User: A phenylalanine wedged between two prolines in a loop stands out at the site on this cyclase, my target.

The target sequence: MATFSATKTSEATVEHPSDLVWDVLTDPTAIARLTPMVRSITTSTGPDGDLWHWQLAKIDVLGKSFELGFTELMTYDPKTRITFRHSPVGTEHAGTDGPYDLLDVGTDSTHLRIELTVTVDLPFPRLARPAVEASMHGVLAAMGAGFGRSIEKELRARAARRR

The starting minibinder: DDEELEVLALVILFSIMIQFAIEYAKDGDKDDYEEVKKIYRKFKREAKKNGGISLEIVEDFMKELIKVLEKIEEEDGFEFDFDDDN

Modelled complex:
């Protein structure tokens, strides 16, 4: 068993106020709907902050099925930073870490920075080959693909309800 | 052996990537969805050939899929950078 990790930083300016962006990013029901391969996010309150219990949909690999779950400790600097940290319950073989950073850059404009680290345990020796590094980047790319489009759609819907 | 385990790890990661991408594309851009599905069909065809999947083959499919995924993210107006792990 070896641990593999990679980090991706993503940035964009979205034409929505930061309080609206914050509301989406701190809503576990919305995030579960917006994130591919997520079956559910359930929450609980702990002494160090809110816990988000992620349950992924079943992953099929060459005729075998795998289910992954991981727990993230959420902490907040209100309306500017959302921090998530892998906080395993029992044995968890994958997790994420990073922040969302939100910066007002206009009345209805927010700069969003996402620094996402994915960590997984694999039943293999640690590998330093380019293929393994590319694979970790690939996982990060897959997790980020379409997120901007999905969050923009959600933001537009929420903005319309405010009118 | 070590190479067989490495191929298995890459196939697992590639399968995760494909399933994420297919779920994303269901409600998204039809052309992107067809491109992702085409990559997956090609991969399954290669897996059934005599000799199976080699390390080089899975690496090539991984690179092809990553290009499509990065294109999608850039089209959404995001700039991104990767930082390799130790």
């Amino acid at each position: 068993m070896a641990t593999f990790s990679a980090t991706k930083t993503s940035e964009a300016t979205v034409e929505h106020p930061s309080d609206l962006v914050w509301d989406v990013l701190t809503d576990p029901t919305a995030i579960a709907r917006l994130t591919p391969m997520v079956r559910s996010i359930t929450t609980s309150t702990g002494p160090d902050g809110d816990l988000w219990h992620w349950q992924l949909a079943k992953i099929d690999v060459l005729g075998k099925s795998f289910e992954l779950g991981f727990t993230e400790l959420m902490t907040y600097d209100p309306k500017t930073r959302i921090t998530f940290r892998h906080s395993p319950v029992g044995t968890e073989h994958a997790g994420t870490d990073g922040p969302y950073d939100l910066l007002d850059v206009g009345t209805d404009s927010t700069h969003l920075r996402i620094e996402l680290t994915v960590t997984v345990d694999l039943p293999f020796p640690r590998l330093a080959r380019p293929a393994v590094e590319a694979s970790m980047h690939g996982v990060l790319a897959a997790m980020g693909a379409g997120f901007g489009r999905s969050i923009e759609k959600e933001l537009r819907a929420r903005a319309a309800r405010r009118r | 052996d070590d190479e067989e385990l490495e191929v298995l790890a890459l196939v697992i990661l590639f399968s995760i990537m494909i399933q994420f991408a297919i779920e994303y594309a269901k409600d998204g851009d039809k052309d992107d969805y067809e491109e992702v599905k085409k990559i997956y069909r090609k991969f399954k065809r290669e897996a059934k050939k005599n000799g199976g999947i080699s390390l080089e083959i899975v690496e090539d499919f991984m690179k092809e899929l990553i290009k499509v995924l990065e294109k999608i993210e850039e089209e959404d107006g995001f700039e991104f950078d990767f930082d390799d792990d130790n």

How should I read the comparisons?

Advisor: The structures are model-generated, and every effect on binding is predicted from them, not measured. Each design changes the binder and is compared with the current lead, initially the starting sequence.

User: What verdict would you give aspartate in place of Leu13?

Advisor: Unfavourable; predicted binding goes down. Neither version docks convincingly, so contacts cannot explain it, though a charge may be costly in this greasy stretch of the first helix.

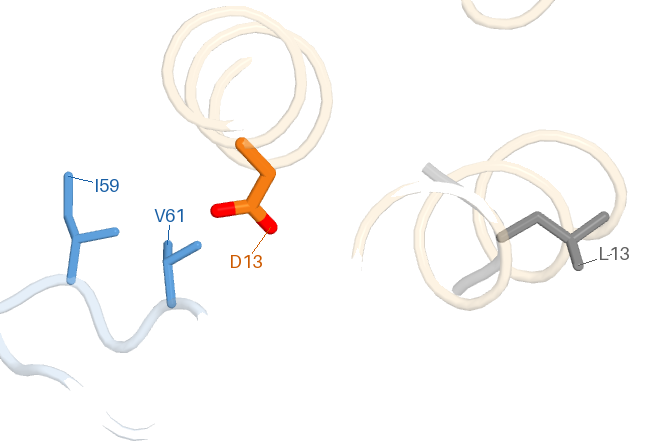
Aspartate in place of Leu13 near target Ile59 and Val61, with the old side chain gray, the new orange and the target blue. These views use one predicted model apiece and draw its polar contacts as dashes; the text follows the consensus of the predictions, so the two can differ.

User: Does arginine in place of Phe78 weaken the interaction?

Advisor: Yes, it is predicted to. An aromatic loop residue becomes charged, but without a reliable pose for either version, the cause is unclear.

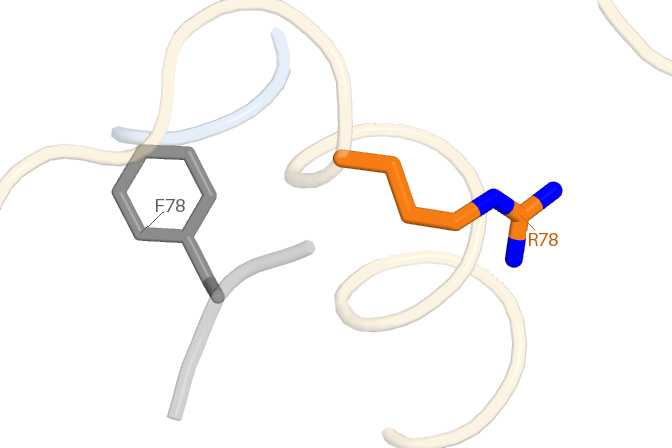
Arginine in place of Phe78.

User: Is valine in place of Ile16, with glutamate in place of Gly77, worth synthesizing?

Advisor: No, it is expected to bind worse. One change trims a first-helix side chain and the other removes a flexible glycine from a loop. Placement remains uncertain, and neither can be singled out.

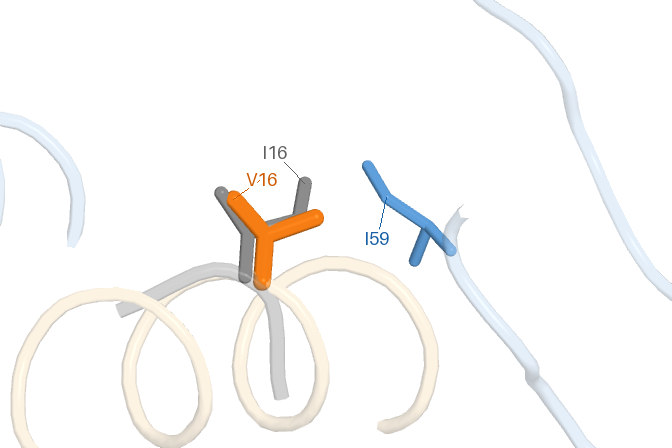
Valine in place of Ile16, with target Ile59.

User: How would you judge lysine in place of Asp81?

Advisor: Favourable; predicted binding goes up, and this becomes the current lead. A credible pose appears, with Lys81, in the binder's strand, hydrogen-bonded to target Thr9. That bond joins backbones, so the charge reversal may help indirectly.

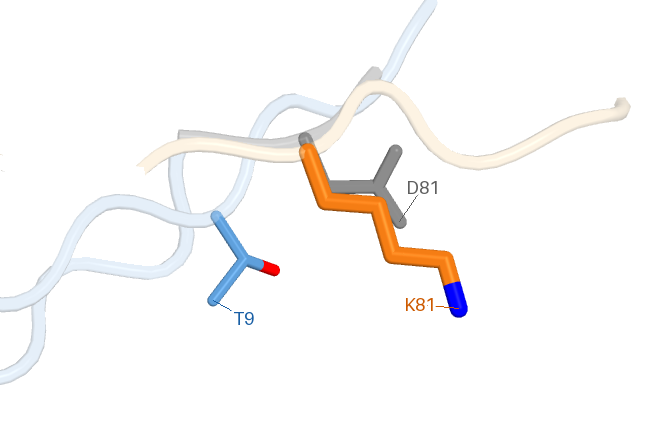
Lysine in place of Asp81, with target Thr9.

User: Does methionine in place of Glu59, plus lysine in place of Phe78, loosen binding?

Advisor: Yes, the modelled interaction weakens. In the current lead, third-helix Glu59 touches target Ala131, while Phe78 rests against target Ser10, Glu11, Ala12 and Gly148. The variant has no dependable pose. Losing the ring is a plausible cause, though the changes come together.

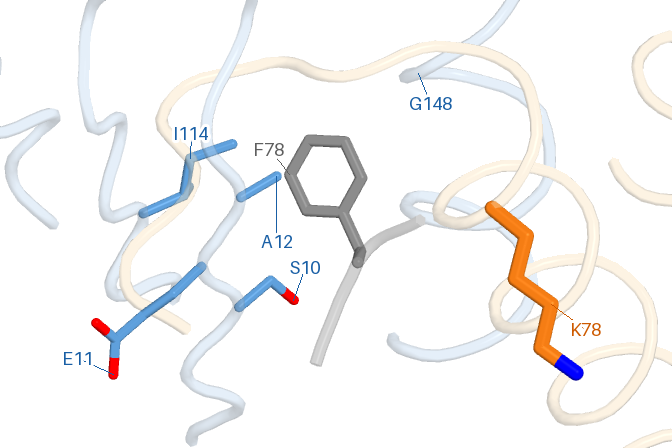
Lysine in place of Phe78, overlaid on the earlier pose with target Ser10, Glu11, Ala12 and Gly148.

User: Is leucine in place of Ser15 worth making?

Advisor: No, predicted binding is worse. Ser15, in the first helix, lies against target Val61, and with leucine the docking becomes uncertain. There may be too little room.

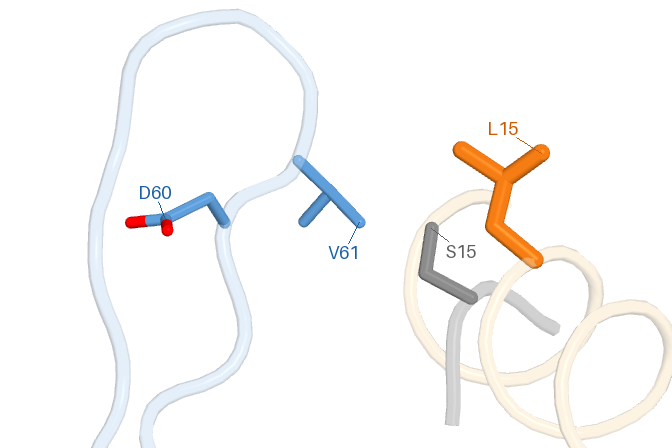
Leucine in place of Ser15, with target Asp60 and Val61.

User: What is your verdict on glutamate in place of Asp27?

Advisor: Neutral; predicted binding is about flat, so the current lead stays. Either acid at this first-helix position only grazes target Arg149, so the extra length seems to offer little.

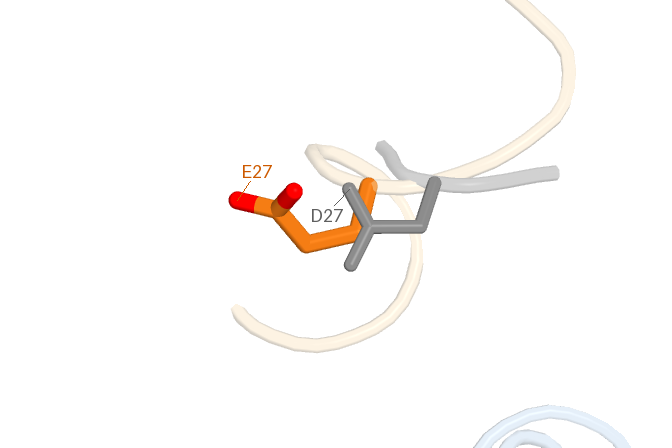
Glutamate in place of Asp27.

User: Does methionine in place of Ile72, with lysine in place of Asp83, weaken the interaction?

Advisor: No, it is predicted to tighten, and both changes carry forward. Third-helix Met72 touches target Ala145, as isoleucine does. Lys83, just past the strand, keeps the backbone hydrogen bond to target Thr7 and adds a salt bridge to target Glu115, despite the like charge of target Arg113 nearby. The bridge may help, but neither change is tested alone.

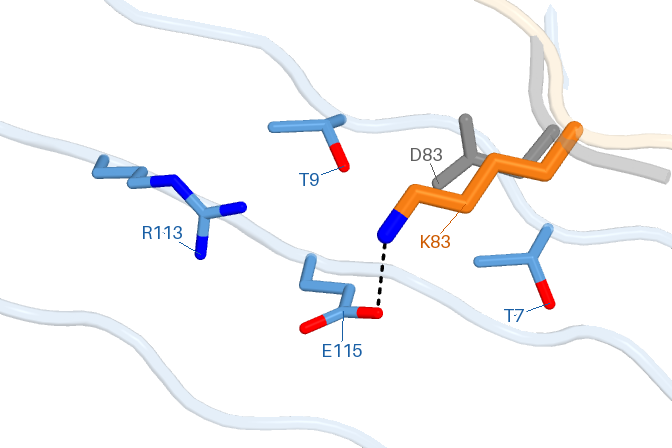
Lysine in place of Asp83, with target Thr7, Arg113 and Glu115.

User: Would alanine in place of Met17 be worth synthesizing?

Advisor: Yes, likely: predicted binding is far better, making this the current lead. Met17, in the first helix, presses on target Gly138, Val139 and Ala142, which alanine merely brushes. Binder Leu5 gains contact with target Pro123, and binder Leu8 with target Leu62 and Phe66, while some other contacts fade. Removing bulk probably lets the helix seat better.

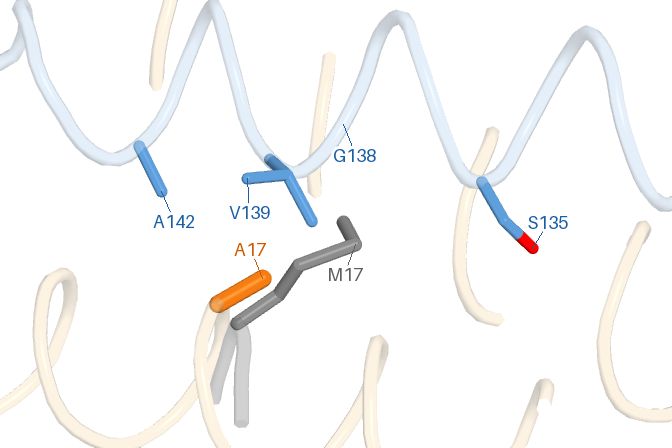
Alanine in place of Met17, with target Gly138, Val139 and Ala142.

User: How do you rate glutamate in place of Met62, with serine in place of Asp76?

Advisor: Very unfavourable; computed binding drops sharply. Both sit in the third helix. Met62 covers target Ala134, Ser135 and Gly138, whereas glutamate reaches only Ser135, with a hydrogen bond. Serine gives up Asp76's salt bridge to target Arg149. Either loss could matter.

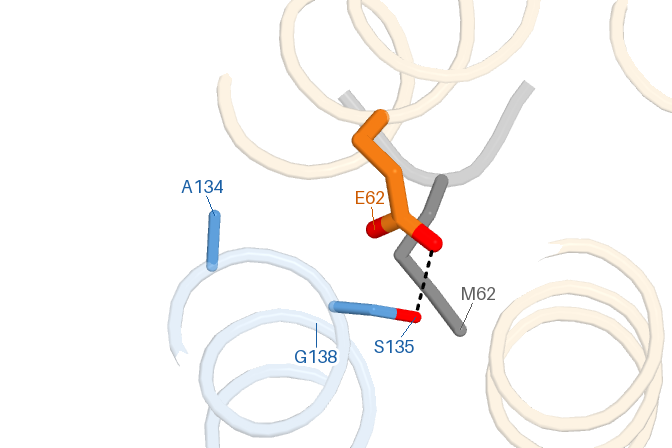
Glutamate in place of Met62, with target Ala134, Ser135 and Gly138.

User: Does valine in place of Ala25 weaken binding?

Advisor: Yes, greatly, in the prediction. Neither residue steadily touches the target, yet binder Leu8 and Val11 lose contacts with it. Branched valine suits helices less well and may disturb the first helix or the binder's internal packing.

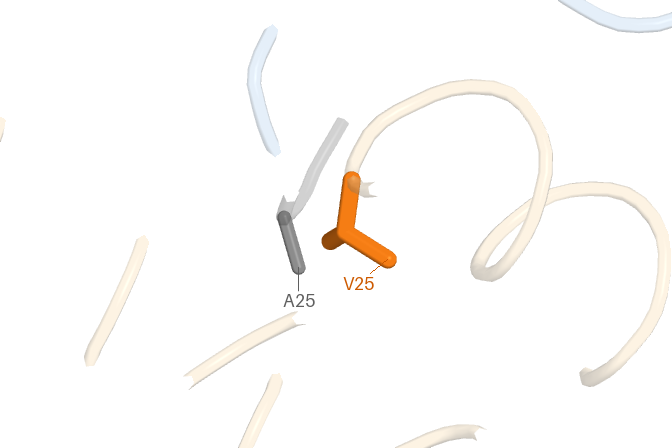
Valine in place of Ala25.

User: Should I make the design with isoleucine in place of both Glu73 and Phe78?

Advisor: No, it is expected to bind far worse. Third-helix Glu73 forms a salt bridge with target Lys8 and a hydrogen bond with target Ser10, neither possible for isoleucine's side chain. The Phe78 ring goes too, and no trustworthy pose remains. The blame cannot be divided.

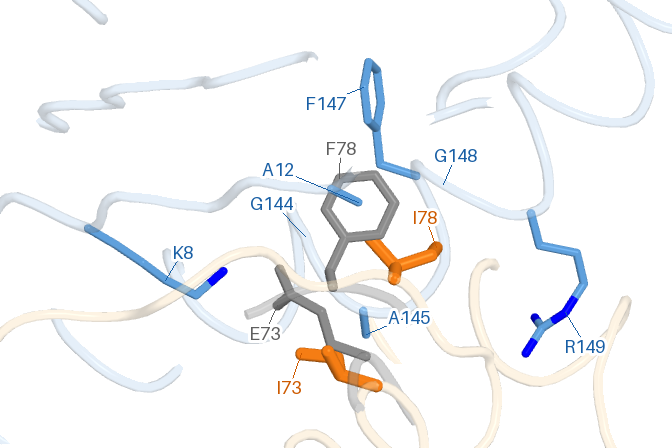
Isoleucine in place of Glu73 and Phe78, overlaid on the earlier pose with target Lys8, Ala12, Gly144 and Gly148.

User: What verdict does glutamine in place of Ile66 get?

Advisor: Neutral; modelled binding barely moves, and the change is not kept. Ile66, in the third helix, contacts target His137 and Gly138; glutamine retains only His137. This spot apparently tolerates a polar group.

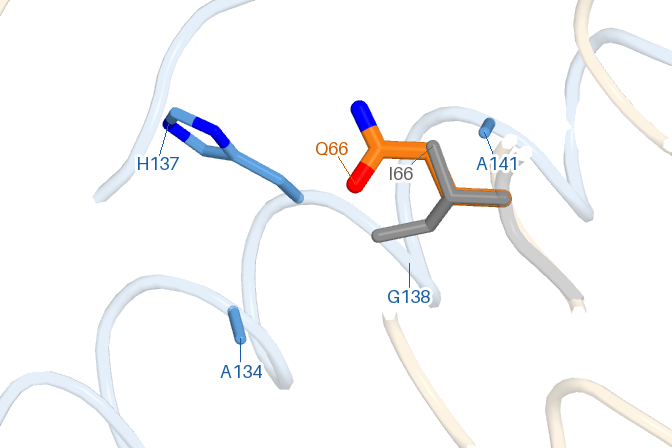
Glutamine in place of Ile66, with target His137 and Gly138.

User: Does tyrosine in place of Asp76 weaken the interaction?

Advisor: Yes, the predicted loss is large. Tyrosine still leans on target Arg149 but cannot form the salt bridge, and binder Tyr24 loses its hydrogen bond to that arginine. Together with the serine design, this suggests the negative charge matters.

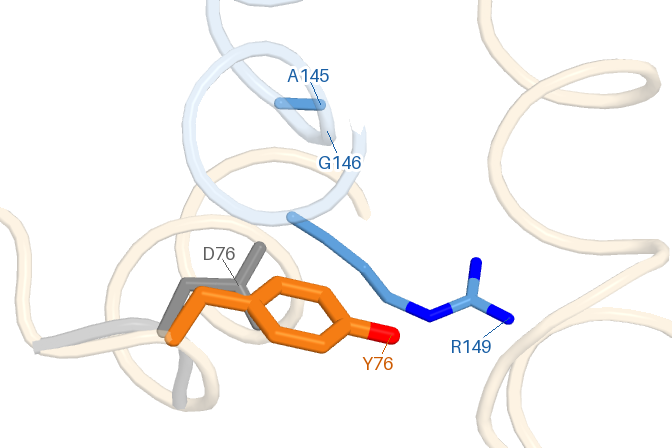
Tyrosine in place of Asp76, with target Ala145, Gly146 and Arg149.

User: Is isoleucine in place of Ala17, with glutamine in place of Met62, worth synthesizing?

Advisor: No, predicted binding is far worse. Isoleucine restores bulk against target Gly138, Val139 and Ala142. Glutamine, like glutamate, hydrogen-bonds to target Ser135 but leaves Ala134 and Gly138. Crowding and lost nonpolar cover could both contribute.

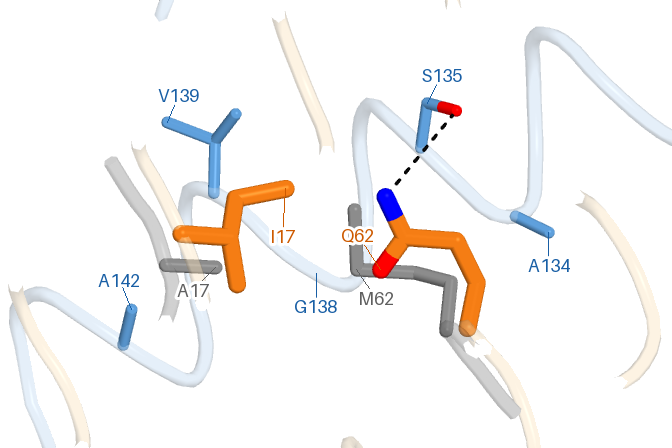
Isoleucine in place of Ala17 and glutamine in place of Met62, with target Ala134, Ser135, Gly138, Val139 and Ala142.

User: Your verdict on glycine in place of Ala9, with aspartate in place of Glu23?

Advisor: Neutral; predicted binding is essentially level, so neither is kept. Within the first helix, Ala9 sits against target Pro123, while glycine just skims it and Leu122. Either acid at 23 touches target Pro36.

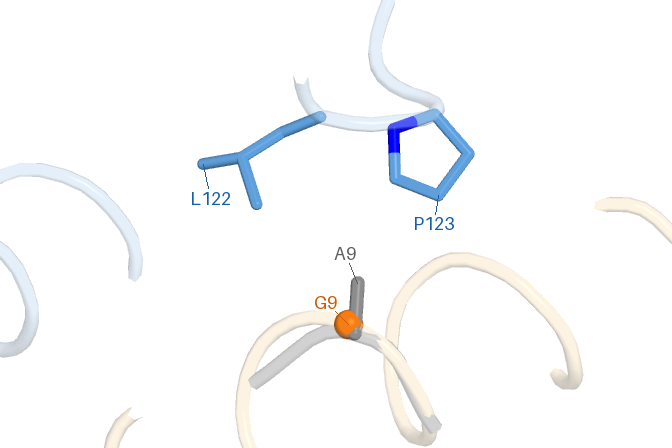
Glycine in place of Ala9, with target Leu122 and Pro123.

User: Which design comes out best overall?

Advisor: The one carrying Ala17, Met72, Lys81 and Lys83, which has a confident modelled interface and far better predicted binding than the start.

Its sequence: DDEELEVLALVILFSIAIQFAIEYAKDGDKDDYEEVKKIYRKFKREAKKNGGISLEIVEDFMKELIKVLEKMEEEDGFEFKFKDDN

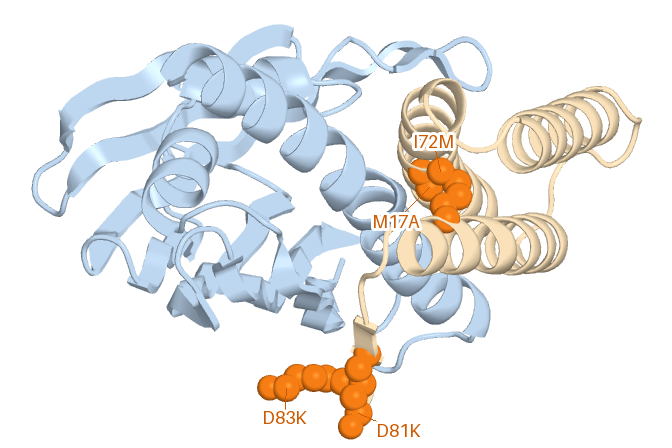
The final complex, target pale blue and binder pale orange, with side chains that differ from the start as orange spheres.

User: What does this target want from a binder?

Advisor: The predictions favour a largely nonpolar first helix. Binder Leu10 meets target Phe124, the residue between the prolines; Leu13 meets target Leu122 and Val139; and Phe20 and Tyr24 meet target Pro36 and the helix around Ala142 to Gly146. Small side chains are preferred at binder positions 15, 17 and 25.

Further along the binder, they favour acids at 76 and probably 73, facing target Arg149 and Lys8, and a strand pairing with target Thr7 to Glu11, with lysine at 81 and probably 83. Nonpolar Met62 and aromatic Phe78 look worth keeping, though that rests mostly on paired changes. Binder positions 9, 23, 27 and 66 tolerate the changes tried.

They argue against a charge at binder position 13, bulk at 17, and trading a salt bridge or broad nonpolar contact for a lesser touch.